# Reading a Two-Helix Binder Against a Strand-and-Loop Surface

## The target surface and the starting design

The surface covered here is a patch of exposed strands bordered by loops, rich in tyrosine and dotted with acidic residues. It belongs to a FISUMP domain-containing protein from Fibrobacter. The binder is a 72-residue minibinder that meets it with two helices.

Target sequence: MAENLNIAAPNSYCYHDSAEYCSKYGRLYNWAGAMDAEGKWSTNSVNCRYTGECSPTYPVRGACPEGWHLPDSTEWGKLLTAVGGLDVAAKMLKSTSGWQDCEEENCNGTDAYGFSALPAGYMDRYGSAFTYYEGVSTGFYTSTQVDKNDAYRVYLYRNNVVNFTSDIKADGFSVRCVKDE

Starting design: NRAEEDREELEVLFERYLRRRDEFKRAFEDFIRSLGSSSRERRRAYNQLEVAYMFMARAFNKLLFLIRIILQ

The two are predicted to dock like this:
Amino acid sequence: MAENLNIAAPNSYCYHDSAEYCSKYGRLYNWAGAMDAEGKWSTNSVNCRYTGECSPTYPVRGACPEGWHLPDSTEWGKLLTAVGGLDVAAKMLKSTSGWQDCEEENCNGTDAYGFSALPAGYMDRYGSAFTYYEGVSTGFYTSTQVDKNDAYRVYLYRNNVVNFTSDIKADGFSVRCVKDE
Amino acid sequence: NRAEEDREELEVLFERYLRRRDEFKRAFEDFIRSLGSSSRERRRAYNQLEVAYMFMARAFNKLLFLIRIILQ
Repeated sequence: MAENLNIAAPNSYCYHDSAEYCSKYGRLYNWAGAMDAEGKWSTNSVNCRYTGECSPTYPVRGACPEGWHLPDSTEWGKLLTAVGGLDVAAKMLKSTSGWQDCEEENCNGTDAYGFSALPAGYMDRYGSAFTYYEGVSTGFYTSTQVDKNDAYRVYLYRNNVVNFTSDIKADGFSVRCVKDE
Repeated sequence: NRAEEDREELEVLFERYLRRRDEFKRAFEDFIRSLGSSSRERRRAYNQLEVAYMFMARAFNKLLFLIRIILQ
């Protein structure tokens, strides 16, 4: 998917509660929102809330449109490898505009694969008033649970660092759906 | 109960802070090792250190903010 998910759903938020930021960046989802814990669309991830464990089956549709799914950590790992590995992936995936400058140069990406990662920032667990790092970074949830409190996500920083690790399910990140096979 | 819930949340946030602190420590050690390497390798190590510091600082602040909420 060449853009961030922007479906209005429980457990989803606009950066700074701004409709303009939602139009620009899509919505930020905590893990319960990304996984569609309430079962509005996704029948195989019901009760995957932002606290507690669940046992989804894969692929997880989550809040993604029909025919698409929320990628798991293996799918993200394959994408990162396909675009050249961790040393270059952020540059290849980032949009060509919107990223704040680095010390010596422009920090926009090349968008070499049409992924167009926008610097949407993230939401802290404390709510949409605690949204940060617009212009600087972006995070993408995966459908892969780590434990009752954590799920895997991919984080891209303007300086091209990729941080691919677990994070608290209650934090809000972007969702980038992938098409079913 | 509320006290049990607060304790559990504090423990989760504290363990997360410790994980980020360990990541920062490793990034700092990597940066120190990079001082004898190429300019590109030093820049790469510095970029990792900057991000690791950010995650550690945010984890600490998340913990501190919860403590302030509990004390209200």

On the target, Y155, Y157, V161 and N163 lie on strands, as do D150, D167 and I168. Y122, D124, R125, Y126 and S128 lie in loops. The starting binder set V51, M54 and F55 of helix 2 against the strands, while R58, K62 and F65 reached the loops. Helix 1 supplied mostly charge: R16 and R19 paired with D150, R20 with D167, and E9 with R125.

Structures and binding effects alike are computed; they are plausible predictions, not measurements. Each variant was built on the running best, at first the starting design, and compared with it. Try to guess each result from the edits before reading on.

## The strand face under helix 2

The first variant combined N47L + E50V + F65I, all on helix 2. It was a far poorer predicted binder, so the starting design stayed the running best. N47 had rested on the target's N159 and hydrogen-bonded to it through its own backbone, E50 had only grazed the strand near Y157, and F65 had covered Y126 and F130. The new complex was too uncertain to read, so the contacts cannot say which edit did the harm.

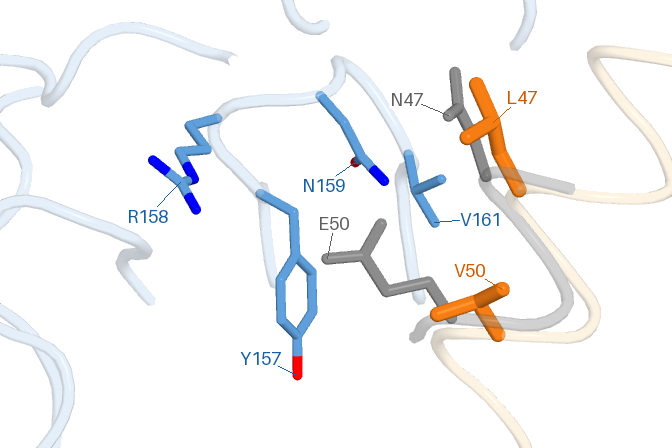
N47L and E50V on the binder, old side chains gray and new ones orange, with target residues Y157, R158, N159 and V161 in blue. Each close-up shows one of several predicted models, with close polar atoms joined by dashes; the description keeps to bonds found in a majority of the models.

The next variant paired R44N + F55L on helix 2. It was a better predicted binder and became the running best. R44 had formed a salt bridge with D87, and N44 made no steady contact. F55 had rested on Y155 and N163, whereas the smaller L55 only brushed R153, Y157 and N163. E9 also lost its salt bridge with R125. The contacts do not explain this gain.

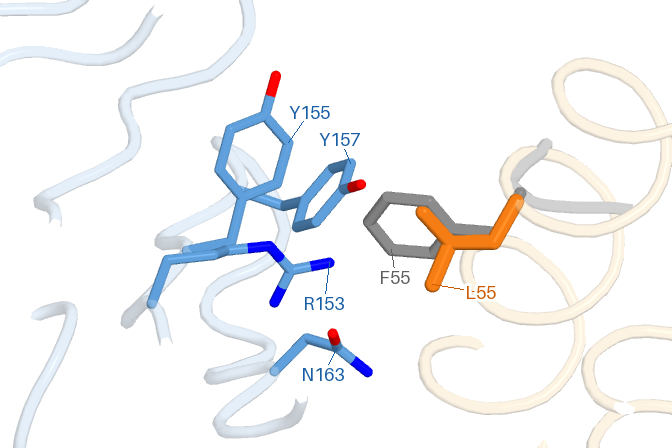
F55L on the binder, with target residues R153, Y155, Y157 and N163.

L13I + E23T + V51I then changed both helices. The predicted loss was large, and the running best was kept. L13 had covered Y126 and V51 had sat against Y157 and V161, while E23 had no steady contact. No reliable complex was predicted. Both isoleucines keep the greasy character of the originals, so a change of side-chain shape may matter here, but the edits cannot be separated.

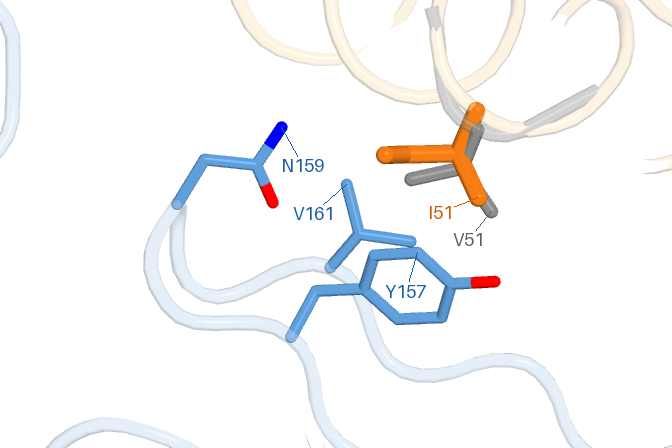
V51I on the binder, with target residues Y157, N159 and V161.

R16V + N47L + V51W came next, and was predicted to be strongly harmful; the running best stood. R16 had paired with D150 and rested on I168. N47 had used both backbone and side chain to hydrogen-bond with N159, and V51 had covered Y157 and V161. Again the new interface could not be read with confidence. Tryptophan is far larger than valine, so crowding at V51 is one possible cause.

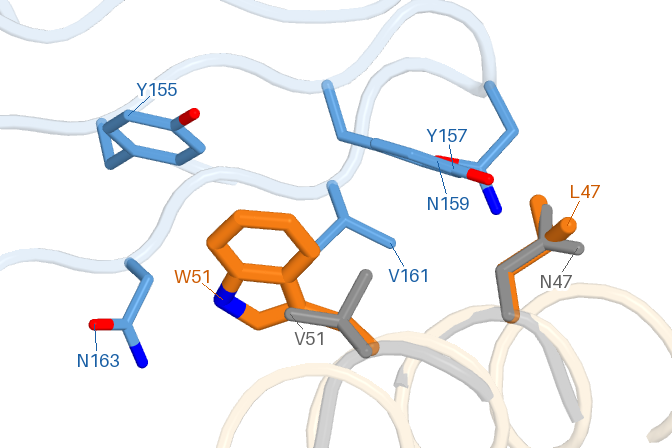
V51W and N47L on the binder, with target residues Y155, Y157, N159, V161 and N163.

## Helix 1 and the loop around Y126

V12A + L13H trimmed one helix 1 residue and made its neighbor polar. This was a poorer predicted binder, and the running best did not change. V12 had rested on N149, which A12 only grazed. L13 had covered Y126, but H13 merely brushed I168. E8 gained a salt bridge with K148, while E9 lost its packing against Y126 and F65 its contact with S128. Losing greasy cover over aromatic Y126 may have contributed.

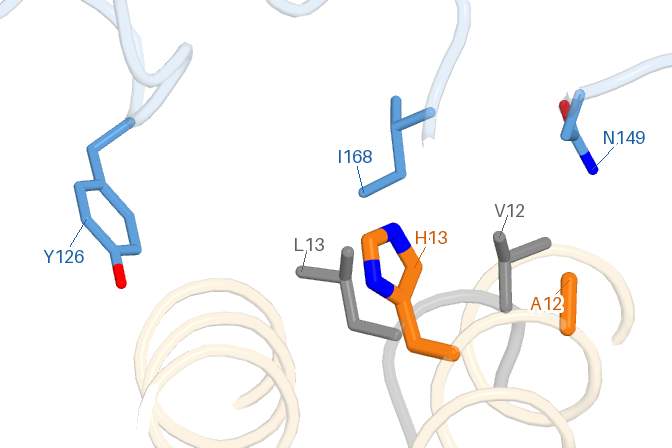
L13H and V12A on the binder, with target residues Y126, N149 and I168.

E9D + K62I + F65W was predicted to be harmless, roughly level with the running best, which was retained. D9 kept both the hydrogen bond and the packing with Y126. I62 still lay over D124 and Y126 and added G127, but gave up lysine's salt bridges with D124 and D171. W65 kept S128 and lost Y126. Meanwhile R16 left D150 to pair with D124 and D171, which may have offset the missing lysine charge.

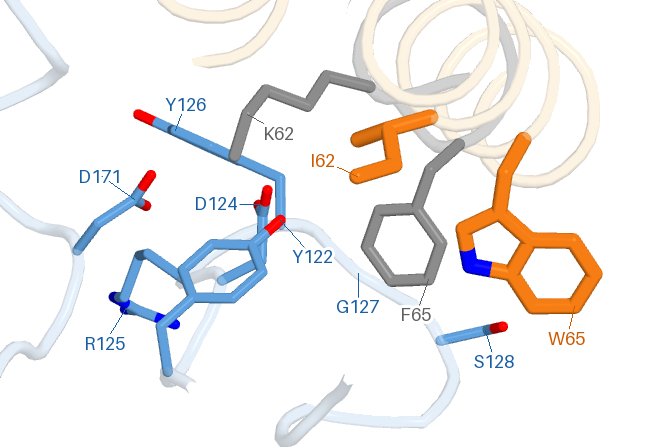
K62I and F65W on the binder, with target residues Y122, D124, R125, Y126, G127, S128 and D171.

Q48W + K62Y, both on helix 2, brought a large predicted loss and was not carried forward. W48 kept Q48's contact with V161 and spread to V162 and N163. Y62 covered D124, R125 and Y126, and its side chain hydrogen-bonded to the backbone of Y126, but the salt bridges to D124 and D171 were gone. Elsewhere, L13 lost Y126 and R16 swapped D150 for D171. The bulk of tryptophan may have disturbed the fit, since more contact at both edited positions brought no benefit.

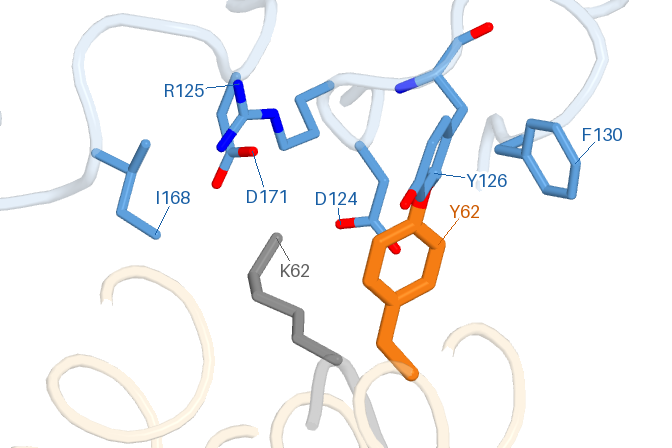
K62Y on the binder, with target residues D124, R125, Y126, F130, I168 and D171.

## The acidic edge at D150 and D167

R16K + R19H + L55I was a far poorer predicted binder, leaving the running best in place. K16 preserved R16's salt bridge with D150 and its contact with I168. H19, by contrast, lost R19's salt bridge with D150 and touched nothing steadily. I55 sat more firmly on N163 than L55 had. E9 exchanged its contacts with Y126 for a salt bridge with R125. The lost charge pairing at R19 is a plausible contributor.

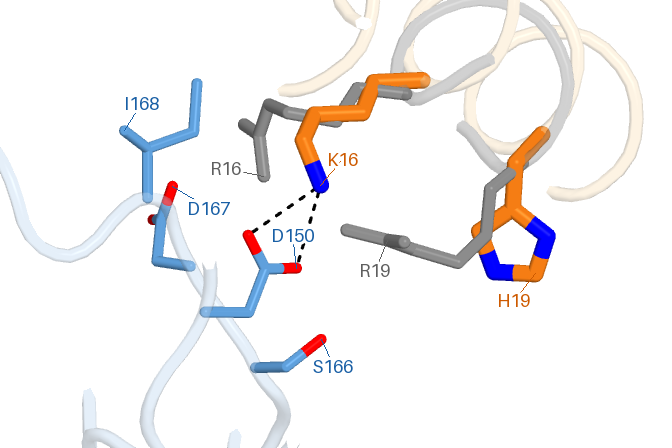
R16K and R19H on the binder, with target residues D150, S166, D167 and I168.

V12G + R20H + R43M made essentially no predicted difference, and the running best was retained. G12 no longer met N149. R20 had paired with D167 and hydrogen-bonded to the backbone of S166, though it also sat near the target's like-charged R153; H20 made no steady contact. Position 43 touched nothing before or after. Relief from the repulsion at R153 may have balanced the lost attraction to D167.

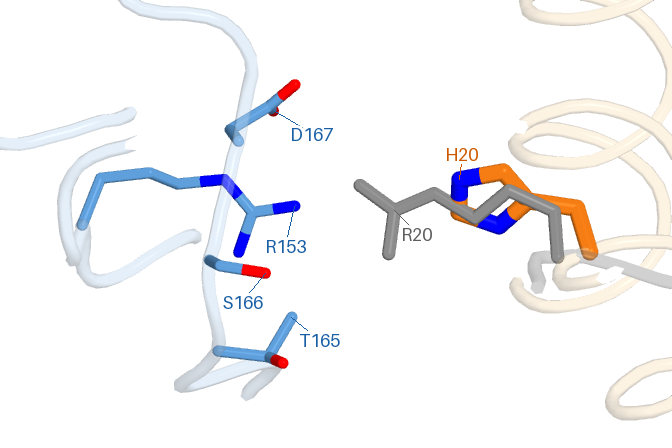
R20H on the binder, with target residues R153, T165, S166 and D167.

R16Q + L55V + F65Y was a poorer predicted binder, so it was set aside. Q16 kept I168 but replaced the salt bridge with D150 by a hydrogen bond to D167. V55 grazed only Y157. Y65 held Y126 and exchanged S128 for F130. E9 gained a salt bridge with R125, while N47 and R58 each lost a hydrogen bond. Valine is smaller than leucine, so reduced cover at position 55 may have contributed.

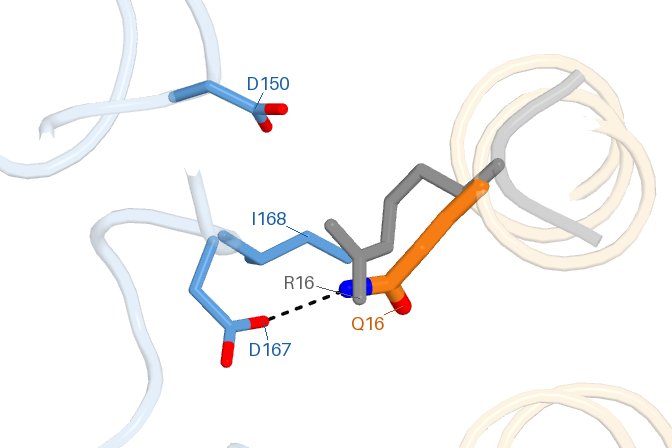
R16Q on the binder, with target residues D150, D167 and I168.

## The loops around Y122 and Y126

V12A + F65R came out about even with the running best, which stayed as it was. A12 only skimmed N149, where V12 had rested. R65 kept F65's contact with Y126 but lost S128. Arginine's long chain may be enough to cover the tyrosine even without an aromatic ring.

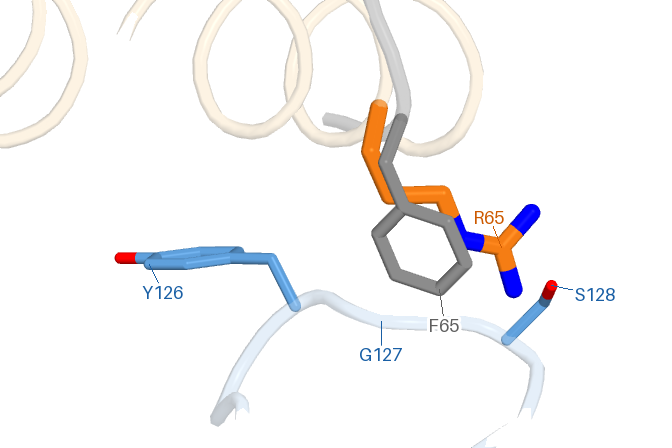
F65R on the binder, with target residues Y126, G127 and S128.

L13Y + R20N + R58W was predicted to be harmful, and the running best held. Y13 moved from Y126 to R125 and I168. N20 lost the links to D167 and S166. W58 stayed on Y122 and reached Y132, D171 and F173, but lost R58's hydrogen bond to Y122 and its contact with Y133. K62 also lost its salt bridge with D124. Tryptophan offers a broad aromatic surface but no positive charge, and may not have repaid what arginine gave.

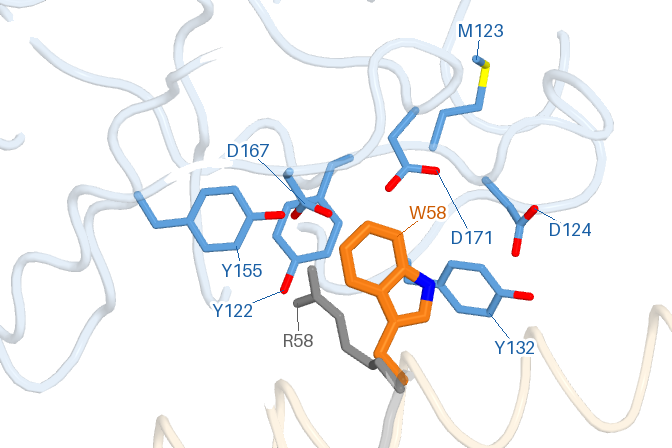
R58W on the binder, with target residues Y122, M123, D124, Y132, Y155, D167 and D171.

## From D150 across to S128

R16M + R19Y + Q48Y was a poorer predicted binder and was not adopted. M16 rested on D167 and I168, and Y19 hydrogen-bonded to T165, but both arginine salt bridges with D150 disappeared. Y48 stayed on V161, as Q48 had. Leaving acidic D150 without either positive partner is a likely part of the loss.

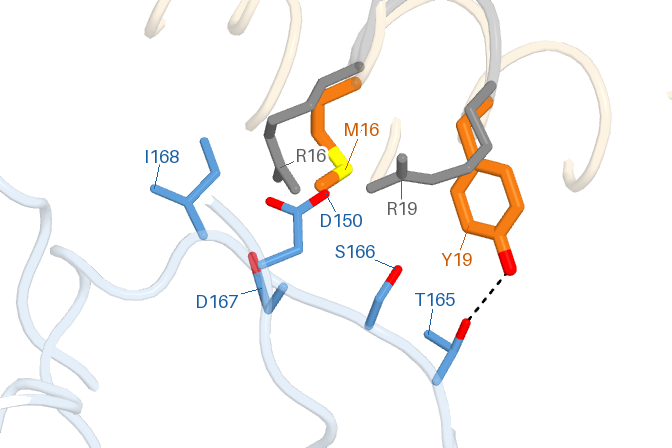
R16M and R19Y on the binder, with target residues D150, T165, S166, D167 and I168.

R16L + N44H + F65Y was a better predicted binder and became the new running best. L16 gave up the salt bridge with D150 and only grazed D167 and I168. H44 lightly touched D87, where N44 had no steady contact. Y65 kept F65's contacts with Y126 and S128, and K62 gained I168. These modest changes do not explain the gain, and no single edit can claim it.

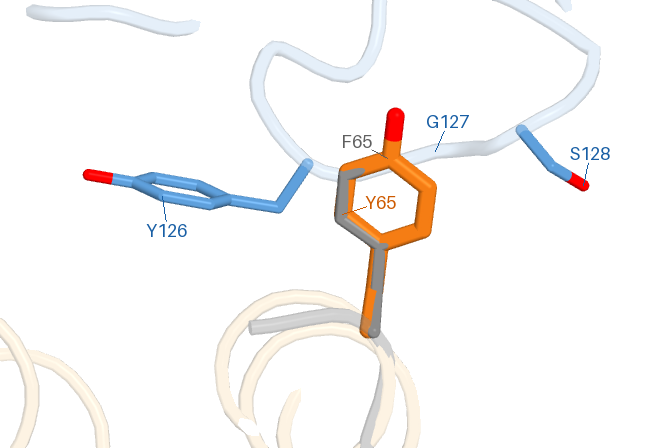
F65Y on the binder, with target residues Y126, G127 and S128.

## The tyrosine cluster and its neighboring loop

V12A + R20M + R58K, made on that new design, carried a large predicted loss, so the running best remained. A12 again only grazed N149, and M20 lost R20's polar links to D167 and S166. R58 had hydrogen-bonded to Y122, Y155 and Y157; K58 kept only the bond to Y155, though it added a salt bridge with D167. L13 also lost Y126. Lysine keeps the charge but has fewer hydrogen-bonding groups than arginine, which may have hurt among these tyrosines.

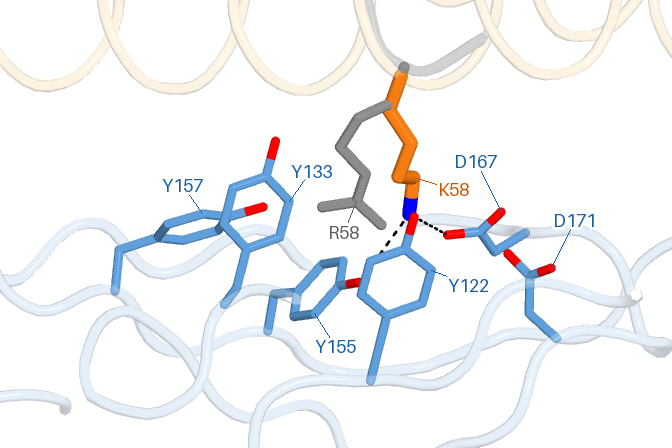
R58K on the binder, with target residues Y122, Y133, Y155, Y157, D167 and D171.

E9K + L16V + Y65F was a far poorer predicted binder, and the running best was unchanged. K9 still rested on Y126 but lost E9's hydrogen bond to it. V16 settled on I168 more firmly than L16 had. F65 kept S128 and gained G127, but lost Y126. N47 lost its side-chain hydrogen bond to the backbone of N159. Reversing the charge at position 9, close to the target's R125, may have been unfavorable.

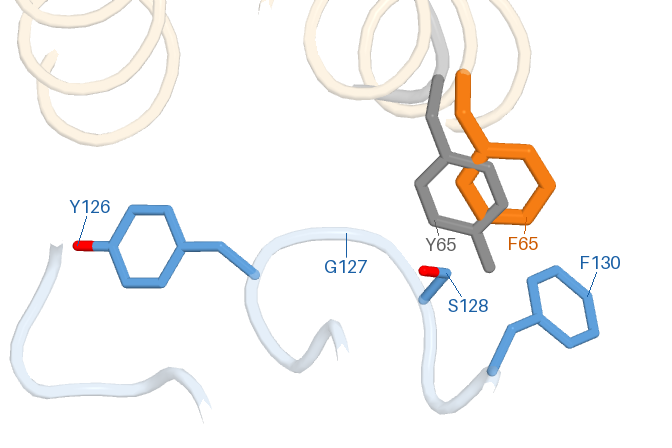
Y65F on the binder, with target residues Y126, G127, S128 and F130.

## The final complex

The overall best is the design with L16, H44, L55 and Y65. It is predicted to be a far better binder than the starting design, with a confidently modelled interface.

Final design: NRAEEDREELEVLFELYLRRRDEFKRAFEDFIRSLGSSSRERRHAYNQLEVAYMLMARAFNKLLYLIRIILQ

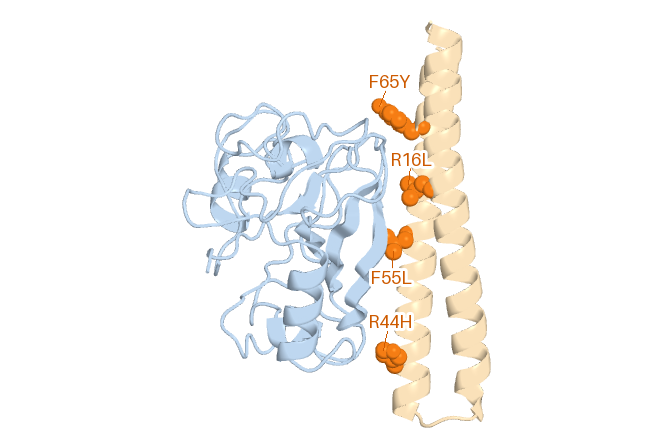
The whole final complex, target in pale blue and binder in pale orange, with side chains that differ from the start shown as orange spheres.

## What this target wants from a binder

The predictions favor a snug, greasy center on helix 2. V51 against Y157 and V161 is best left as valine: both variants that changed it, to isoleucine or tryptophan, did very badly, though always with other edits. L55 belongs to a gain, while isoleucine and valine there appeared only in losing combinations. N47 suits N159 through polar contacts, and both variants with leucine there failed. Q48 is best kept as well, since larger aromatic replacements brought no benefit.

Around the loops, the predictions favor arginine at position 58, where it can hydrogen-bond to several tyrosines; neither tryptophan nor lysine replaced it successfully. L13 gives greasy cover to Y126, and every variant that altered it lost ground. Position 65 is more tolerant: tryptophan and arginine each appeared in a neutral variant, and tyrosine in both a gain and a loss. K62 pairs with D124 and D171, yet isoleucine was tolerated when R16 could take over those acids.

On helix 1, a positive charge facing D150 looks worth keeping, above all at R19. Position 16 can then be leucine, though valine, methionine and glutamine there came only with losses. R20 is less clear, because histidine was harmless in one combination while asparagine and methionine sat in losing ones. An acidic residue suits position 9, near R125 and Y126. Avoid oversized side chains over the strands, and avoid stripping away the charges that answer the target's aspartates. Because most edits came in groups, these remain leanings of the predictions rather than settled rules.